# Reshaping a minibinder against a Bacillus helix-turn-helix protein

Target, a helix-turn-helix domain-containing protein from Bacillus: MSKRDEASLLQWISTIKRDHTIFIPTIHEECGLQTIGTPLDLYEYTKVDGFKPDYIHLYMVISKMYNEKYGCSVGKLDEIADKSGKSLRSIQRDIIVLEKVGLIHYTKSVDNKNYYICITPKSADQVRTMKDILI

Starting binder, 82 residues: MEYLFVFTKSFKTKDGKIYYESHLSMKKKNKKPEKISVFVFMKDGKPELDEDLKLSDDKNLQKFLIAAIKFAVSEHIRRKKQ

Here is the predicted structure of the unmutated complex.
């Protein structure tokens, strides 16, 4: 990645983090078992017309791809499709939905990787204002 | 932030098939965790739940729980392969 591309990526990340609280998953351990908690506020998004459970799954997959070097999630679409158990084309469409409801922001760099920032789910009141955003 | 936690165990039947048991824990501020156990099986390499399973009368909560369970089982499997 060129220095100009890196500078553009860092500026994009800085802009998003200024305006939003980002979600970074952490490993929770209890009684020798590990898991990553799913934010309960994602439940409210199931009330948005046209919102599918697959979008919650995808949000969690992308959030798990967080890379501390970049300060965001990074990965190729085929990796995301594999982790999601869905076709590449389906993932491309689902990513657009996640961006429309404000759960992710994404960008593409010249190195042919996609970069994502997962946004902390909005409150129930805020999500209700988006009831028809997908239809 | 409040979370649904889904802890997953694997077990093997006599015929060598692997199944998963997921234990759901919802932690809300100032409330005791609610715990539910669900069995998950693999179909075409993907975690699936019994189509007749009712986790909630709330259709939206059911959708949320199923998505979270499938993610947690998939991540459990990935961790075991590494």

The site combines a target strand, L33 to P39, with a helical surface that includes L40, Y43, T46, I56, M60 and K64. The binder lays its first strand along the former and a helix across the latter. All structures and effects on binding here come from computational prediction, not measurement. Each round makes substitutions in the template, the best binder so far, and is judged against it.

## Round 1: E2W+Y3Q+M26T+A68Q

Binder E2 and M26 touch target L40, Y3 covers target G37 to P39, and A68 sits against target T38. The combination is predicted to impair binding severely. W2 keeps the backbone hydrogen bond to L40, but Q3 retains only G37, T26 loses contact and Q68 merely grazes the target. Lost packing is a plausible cause.

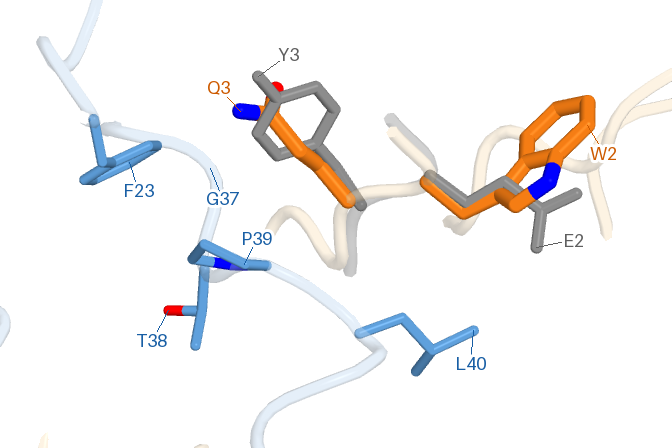
Y3Q and E2W near target F23 and G37 to L40, with old side chains gray, new ones orange and target residues blue. Here and below, any dashes link polar atoms that lie close in one sampled model; the text goes by what most predictions agree on, which may be fewer bonds.

## Round 2: F7K

Binder F7 rests on target H28, E30 and L33 to T35. Lysine leaves predicted binding essentially unchanged, and the template stays. K7 touches only L33, but a new backbone hydrogen bond from binder V6 to target I36 may compensate.

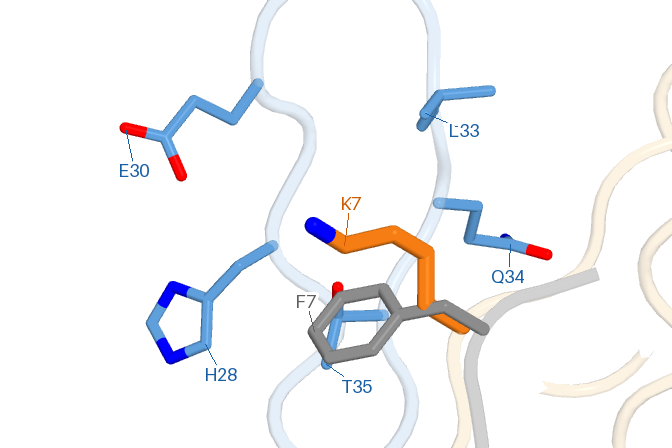
F7K with target H28, E30 and L33 to T35.

## Round 3: F64H+K70L+E75L+R78G

Binder F64 nestles among target T38, P39, L40, L42 and Y43. K70 and E75 make only glancing contact, while R78 hydrogen-bonds to the backbone of target K83. Predicted binding is greatly impaired, and the binder has no reliable placement. Polar histidine may suit the largely hydrophobic pocket poorly, though any of the four could contribute.

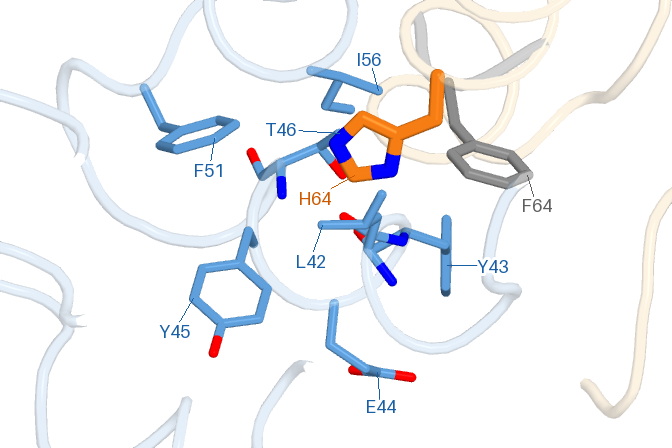
F64H, overlaid on the template's pose, near target L42 to T46, F51 and I56.

## Round 4: V6I+F7L+K27R+F64M

Binder V6 hydrogen-bonds through its backbone to target T35, F7 and F64 supply aromatic packing, and K27 brushes target E30 and L40. This set is predicted to impair binding heavily. The pose becomes uncertain, perhaps because two interface rings go at once.

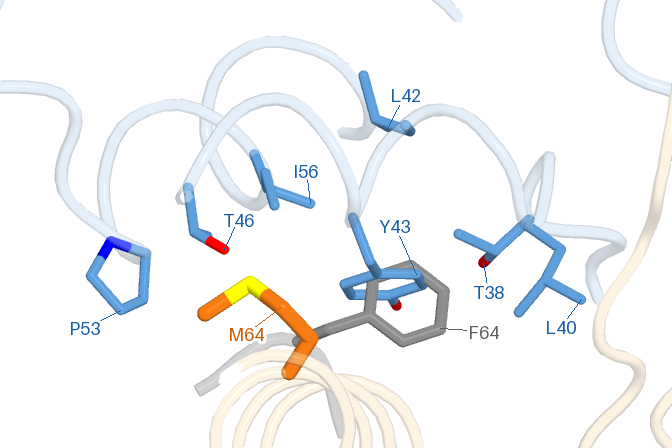
F64M among target T38, L40, L42, Y43 and I56.

## Round 5: Y3M+F5N+K46S+N60T

Binder Y3 and F5 line the target strand, K46 hydrogen-bonds to the backbone of target G85, and N60 touches target Y43 and T46. The prediction is a large impairment of binding. With no dependable pose to inspect, lost packing along the strand is only a guess.

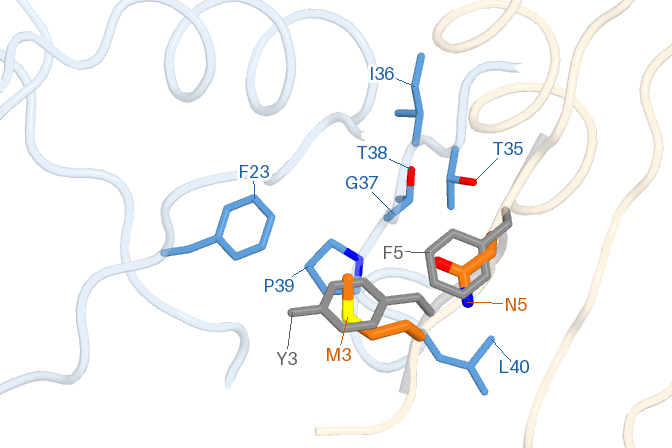
Y3M and F5N beside target F23 and T35 to L40.

## Round 6: R78E

Binder R78 bonds to the backbone of target K83, bringing two positive side chains close together. Reversing the charge is predicted to improve binding, and this variant becomes the template. E78 forms salt bridges with target K64 and K83, so attraction probably replaces repulsion.

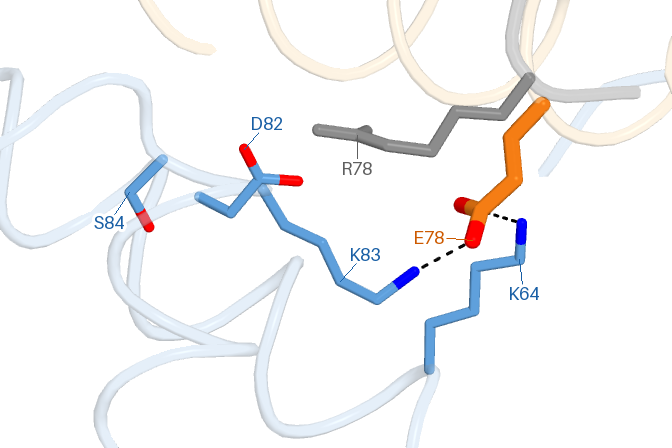
R78E with target K64 and D82 to S84.

## Round 7: F7K

The ring of binder F7, lying across target H28, E30 and L33 to T35, again gives way to lysine, now with E78 present. Here the substitution is predicted to impair binding. K7 reaches only T35, and binder V6 loses its backbone bond to that residue without the replacement seen in round 2, which may explain the difference.

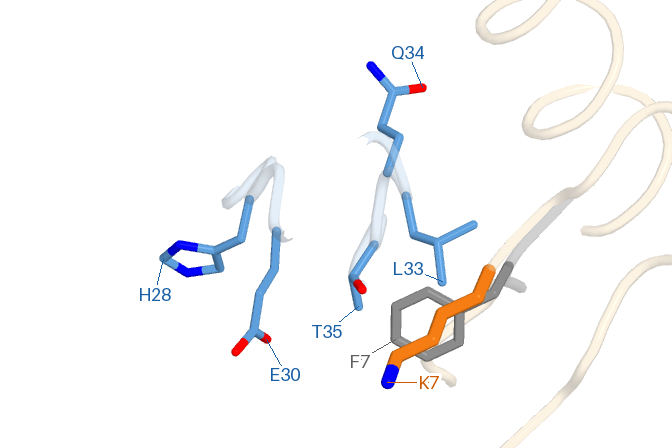
F7K beside target H28, E30 and L33 to T35.

## Round 8: E2N

Binder E2 touches target L40 and pairs with it backbone to backbone. Asparagine is predicted to impair binding. N2 keeps both interactions, so local contacts offer no explanation, although binder Y3, F7 and F71 each lose some packing.

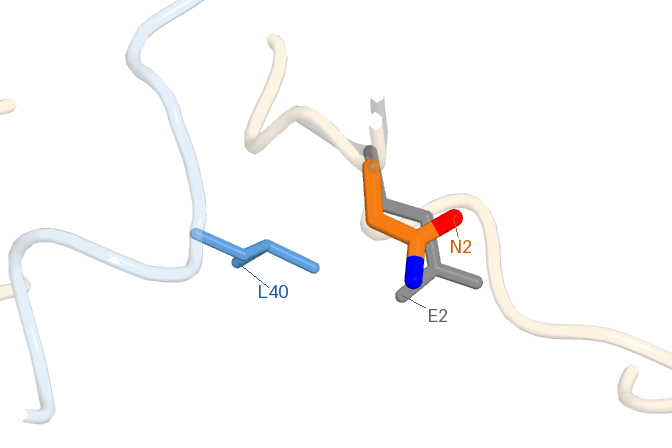
E2N next to target L40.

## Round 9: F7P

Proline replaces binder F7 over target H28, E30 and L33 to T35. Binding is predicted to be sharply impaired. P7 scarcely reaches L33, and the contacts of the binder's N-terminus rearrange. Proline lacks an amide hydrogen and restricts the backbone, so it probably distorts the strand.

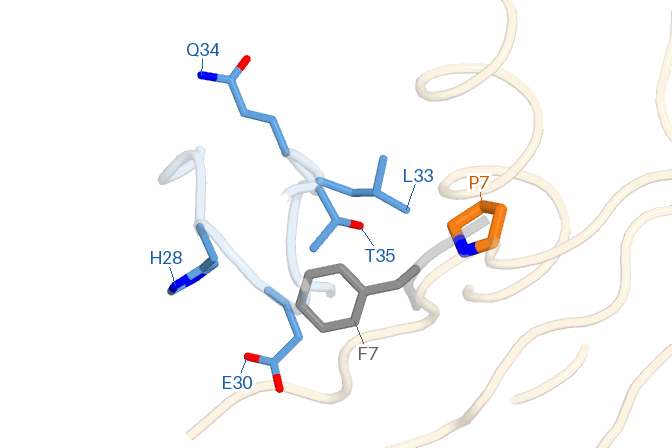
F7P with target H28, E30 and L33 to T35.

## Round 10: E2N+F5E+K28W+N60Y

Binder E2 and K28 touch target L40, F5 covers target H28, T35 and G37, and N60 meets target Y43 and T46. Together the substitutions are predicted to improve binding, and all four enter the template.

N2 now hydrogen-bonds to target D41, while W28 lies against target L40 and Y43. Y60 packs against target T46 and K47, with a backbone hydrogen bond to T46. E5 keeps only T35, but binder V6 now pairs with the backbone of target I36. Broader aromatic packing and added hydrogen bonds may account for the gain. E2N was unfavorable alone, so it appears either to depend on its companions or to be carried by them.

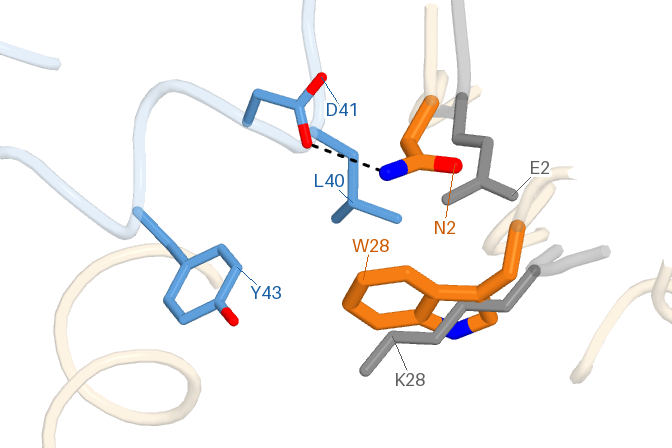
E2N and K28W with target L40, D41 and Y43.

## Round 11: L4I+M26Q+K70V+E75L

Binder L4 pairs with target T38 and, like M26, touches target L40. K70 grazes target H57, and E75 forms a salt bridge with target K64. A large impairment of binding is predicted. I4 keeps the backbone bond but less packing, Q26 disengages, L75 cannot form the bridge and N2 loses target D41. These losses probably add up.

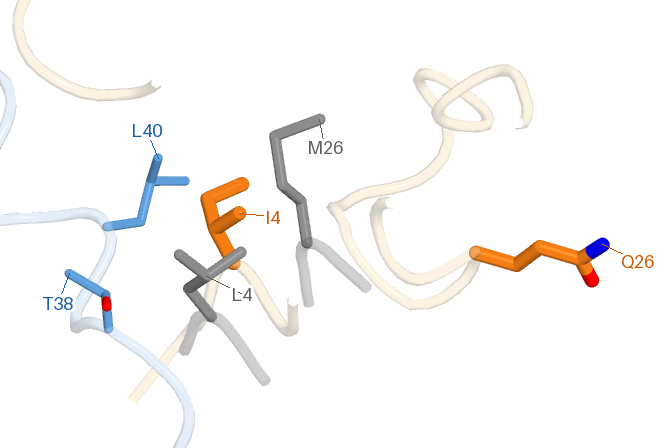
L4I and M26Q by target T38 and L40.

## Round 12: E5Y

Binder E5 touches only target T35. Tyrosine here is predicted to impair binding. Y5 adds contacts with target H28 and G37, yet binder N2 and L4 loosen on target D41 and T38. The ring may gain local packing at the expense of the strand's overall fit.

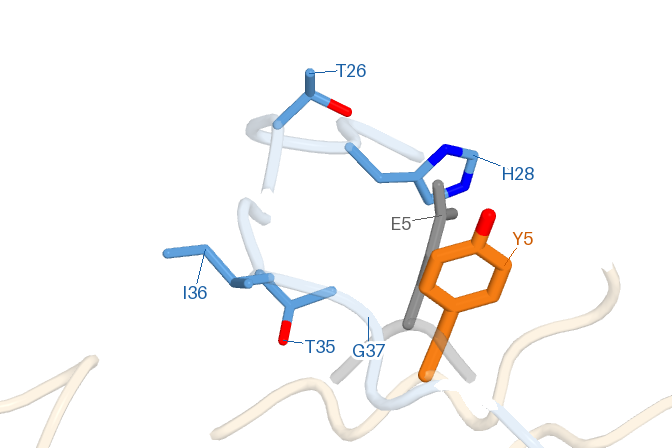
E5Y near target T26, H28 and T35 to G37.

## Round 13: Y60Q

Binder Y60 lies against target T46 and K47, with a backbone hydrogen bond to T46. Glutamine is predicted to impair binding drastically. Q60 touches the same residues and still hydrogen-bonds to T46, so the contacts hardly explain so large an effect. The ring's broad, rigid surface may be what matters.

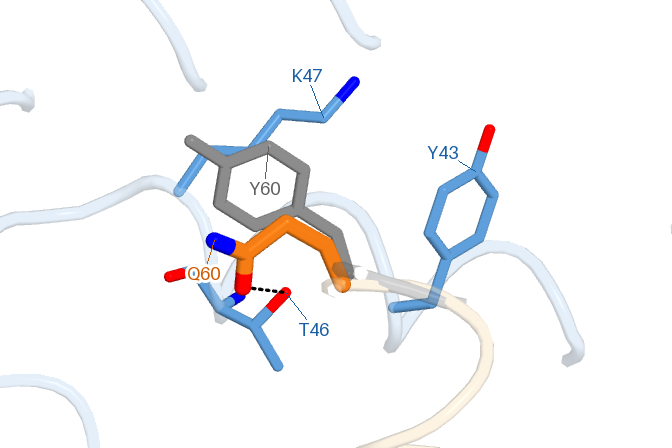
Y60Q with target Y43, T46 and K47.

## Round 14: E5Y+S22A+K27L+K31E

Binder E5 contacts target T35 and K27 skims target L40, while S22 and K31 have no lasting contact. Predicted binding is impaired. As in round 12, Y5 spreads onto target H28 and G37 while N2 loses its hold on target D41. The other three make no new contacts, leaving tyrosine the likeliest cause.

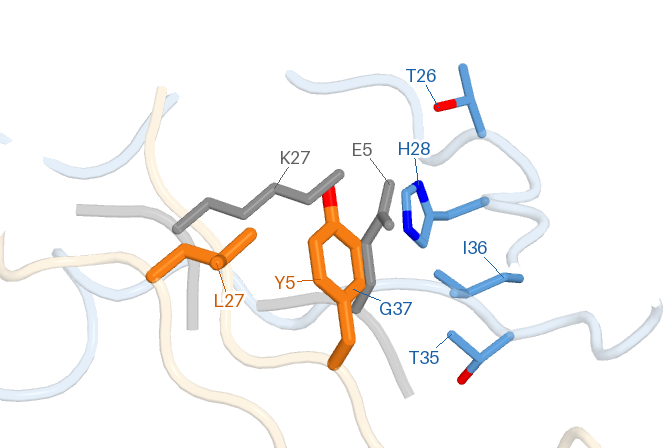
E5Y and K27L, with target T26, H28 and T35 to G37.

## Round 15: K9A+F64Y+A68L+E75F

Binder K9 touches target L33, F64 sits among target L40, L42, Y43 and I56, A68 meets target M60, and E75 bridges to target K64. These substitutions are predicted to impair binding markedly. Y64 gains hydrogen bonds to target T38 and the P39 backbone, and L68 reaches T38, but A9 loses contact and F75 forfeits the salt bridge. Crowding and the lost charge pair could both contribute.

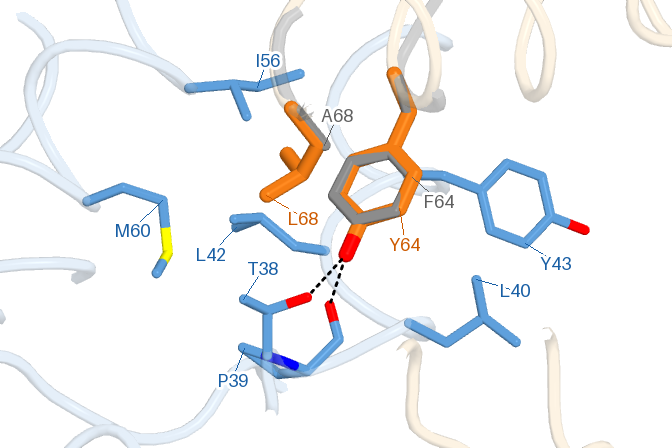
F64Y and A68L amid target T38 to L40, L42, Y43, I56 and M60.

## Round 16: A67V

Binder A67 faces target P53 and I56. With valine, predicted binding holds about level, so the template is retained. V67 also reaches target H57 and M60, a gain possibly offset by binder Y60 losing its backbone bond to target T46.

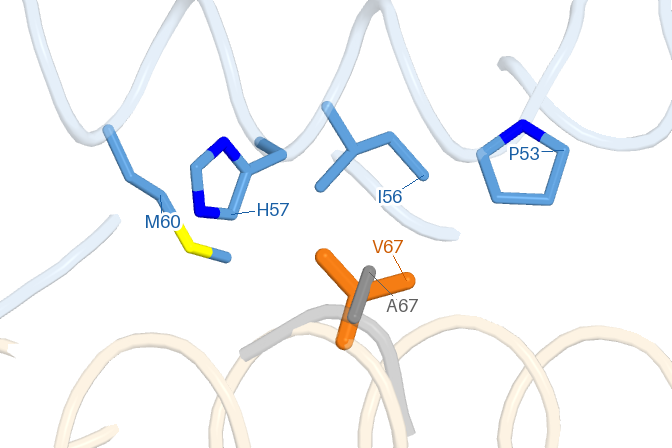
A67V against target P53, I56, H57 and M60.

## Round 17: M26L

Binder M26 leans on target L40. Leucine makes no appreciable difference to predicted binding and is not carried forward. L26 keeps the contact, suggesting that either hydrophobic side chain serves.

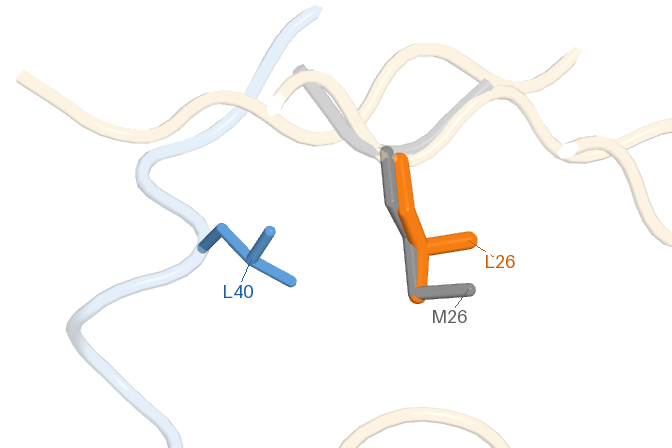
M26L beside target L40.

## Round 18: E5K+D58A+L61Y+R79E

Binder E5 touches target T35, while L61 and, faintly, D58 meet target Y43. R79 forms a salt bridge with target E29 and bonds to the backbone of target G32. The set is predicted to impair binding severely, leaving no trustworthy pose. An acid facing E29 could be repelled, but that effect is not isolated.

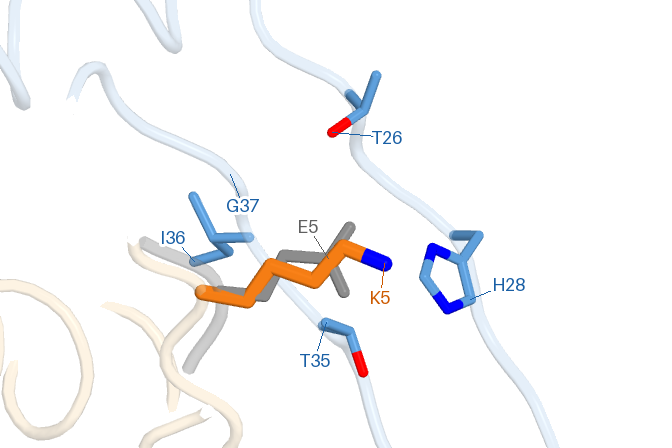
E5K, overlaid on the template's pose, near target T26, H28 and T35 to G37.

## What this target wants from a binder

The best design comes from round 10 and carries E2N+F5E+K28W+N60Y+R78E. It has a confidently modelled interface and is predicted to bind far better than the start.

Final binder: MNYLEVFTKSFKTKDGKIYYESHLSMKWKNKKPEKISVFVFMKDGKPELDEDLKLSDDKYLQKFLIAAIKFAVSEHIERKKQ

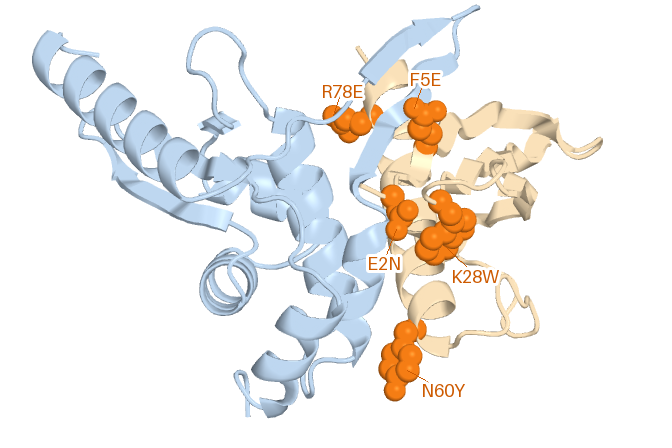
The final complex, target pale blue and binder pale orange, with side chains that differ from the start as orange spheres.

The predictions favor a regular binder strand whose positions 2, 4 and 6 pair with the backbone of target L40, T38 and I36. Phenylalanine is the safest choice tried at 7, and proline is one to avoid. At 5, glutamate fares better than tyrosine despite touching less. N2 reaches target D41, but was unfavorable when introduced alone.

Around target L40 and Y43, the favored design offers hydrophobic side chains: methionine or leucine at 26, W28, L61 and F64. Every variant replacing F64 fared badly, though always alongside other substitutions. Binder Y60 against target T46 and K47 is strongly preferred to glutamine. Further along the helix, position 67 accepts alanine or valine, and F71 covers target I36, M60 and V61.

At the helix end, the predictions favor complementary charge, with binder E75 facing target K64 and R79 facing target E29. Glutamate is preferred to arginine at 78, although its salt bridges do not persist in the final model. Avoid putting positive charge by those target lysines, and do not assume that more contacts mean better predicted binding.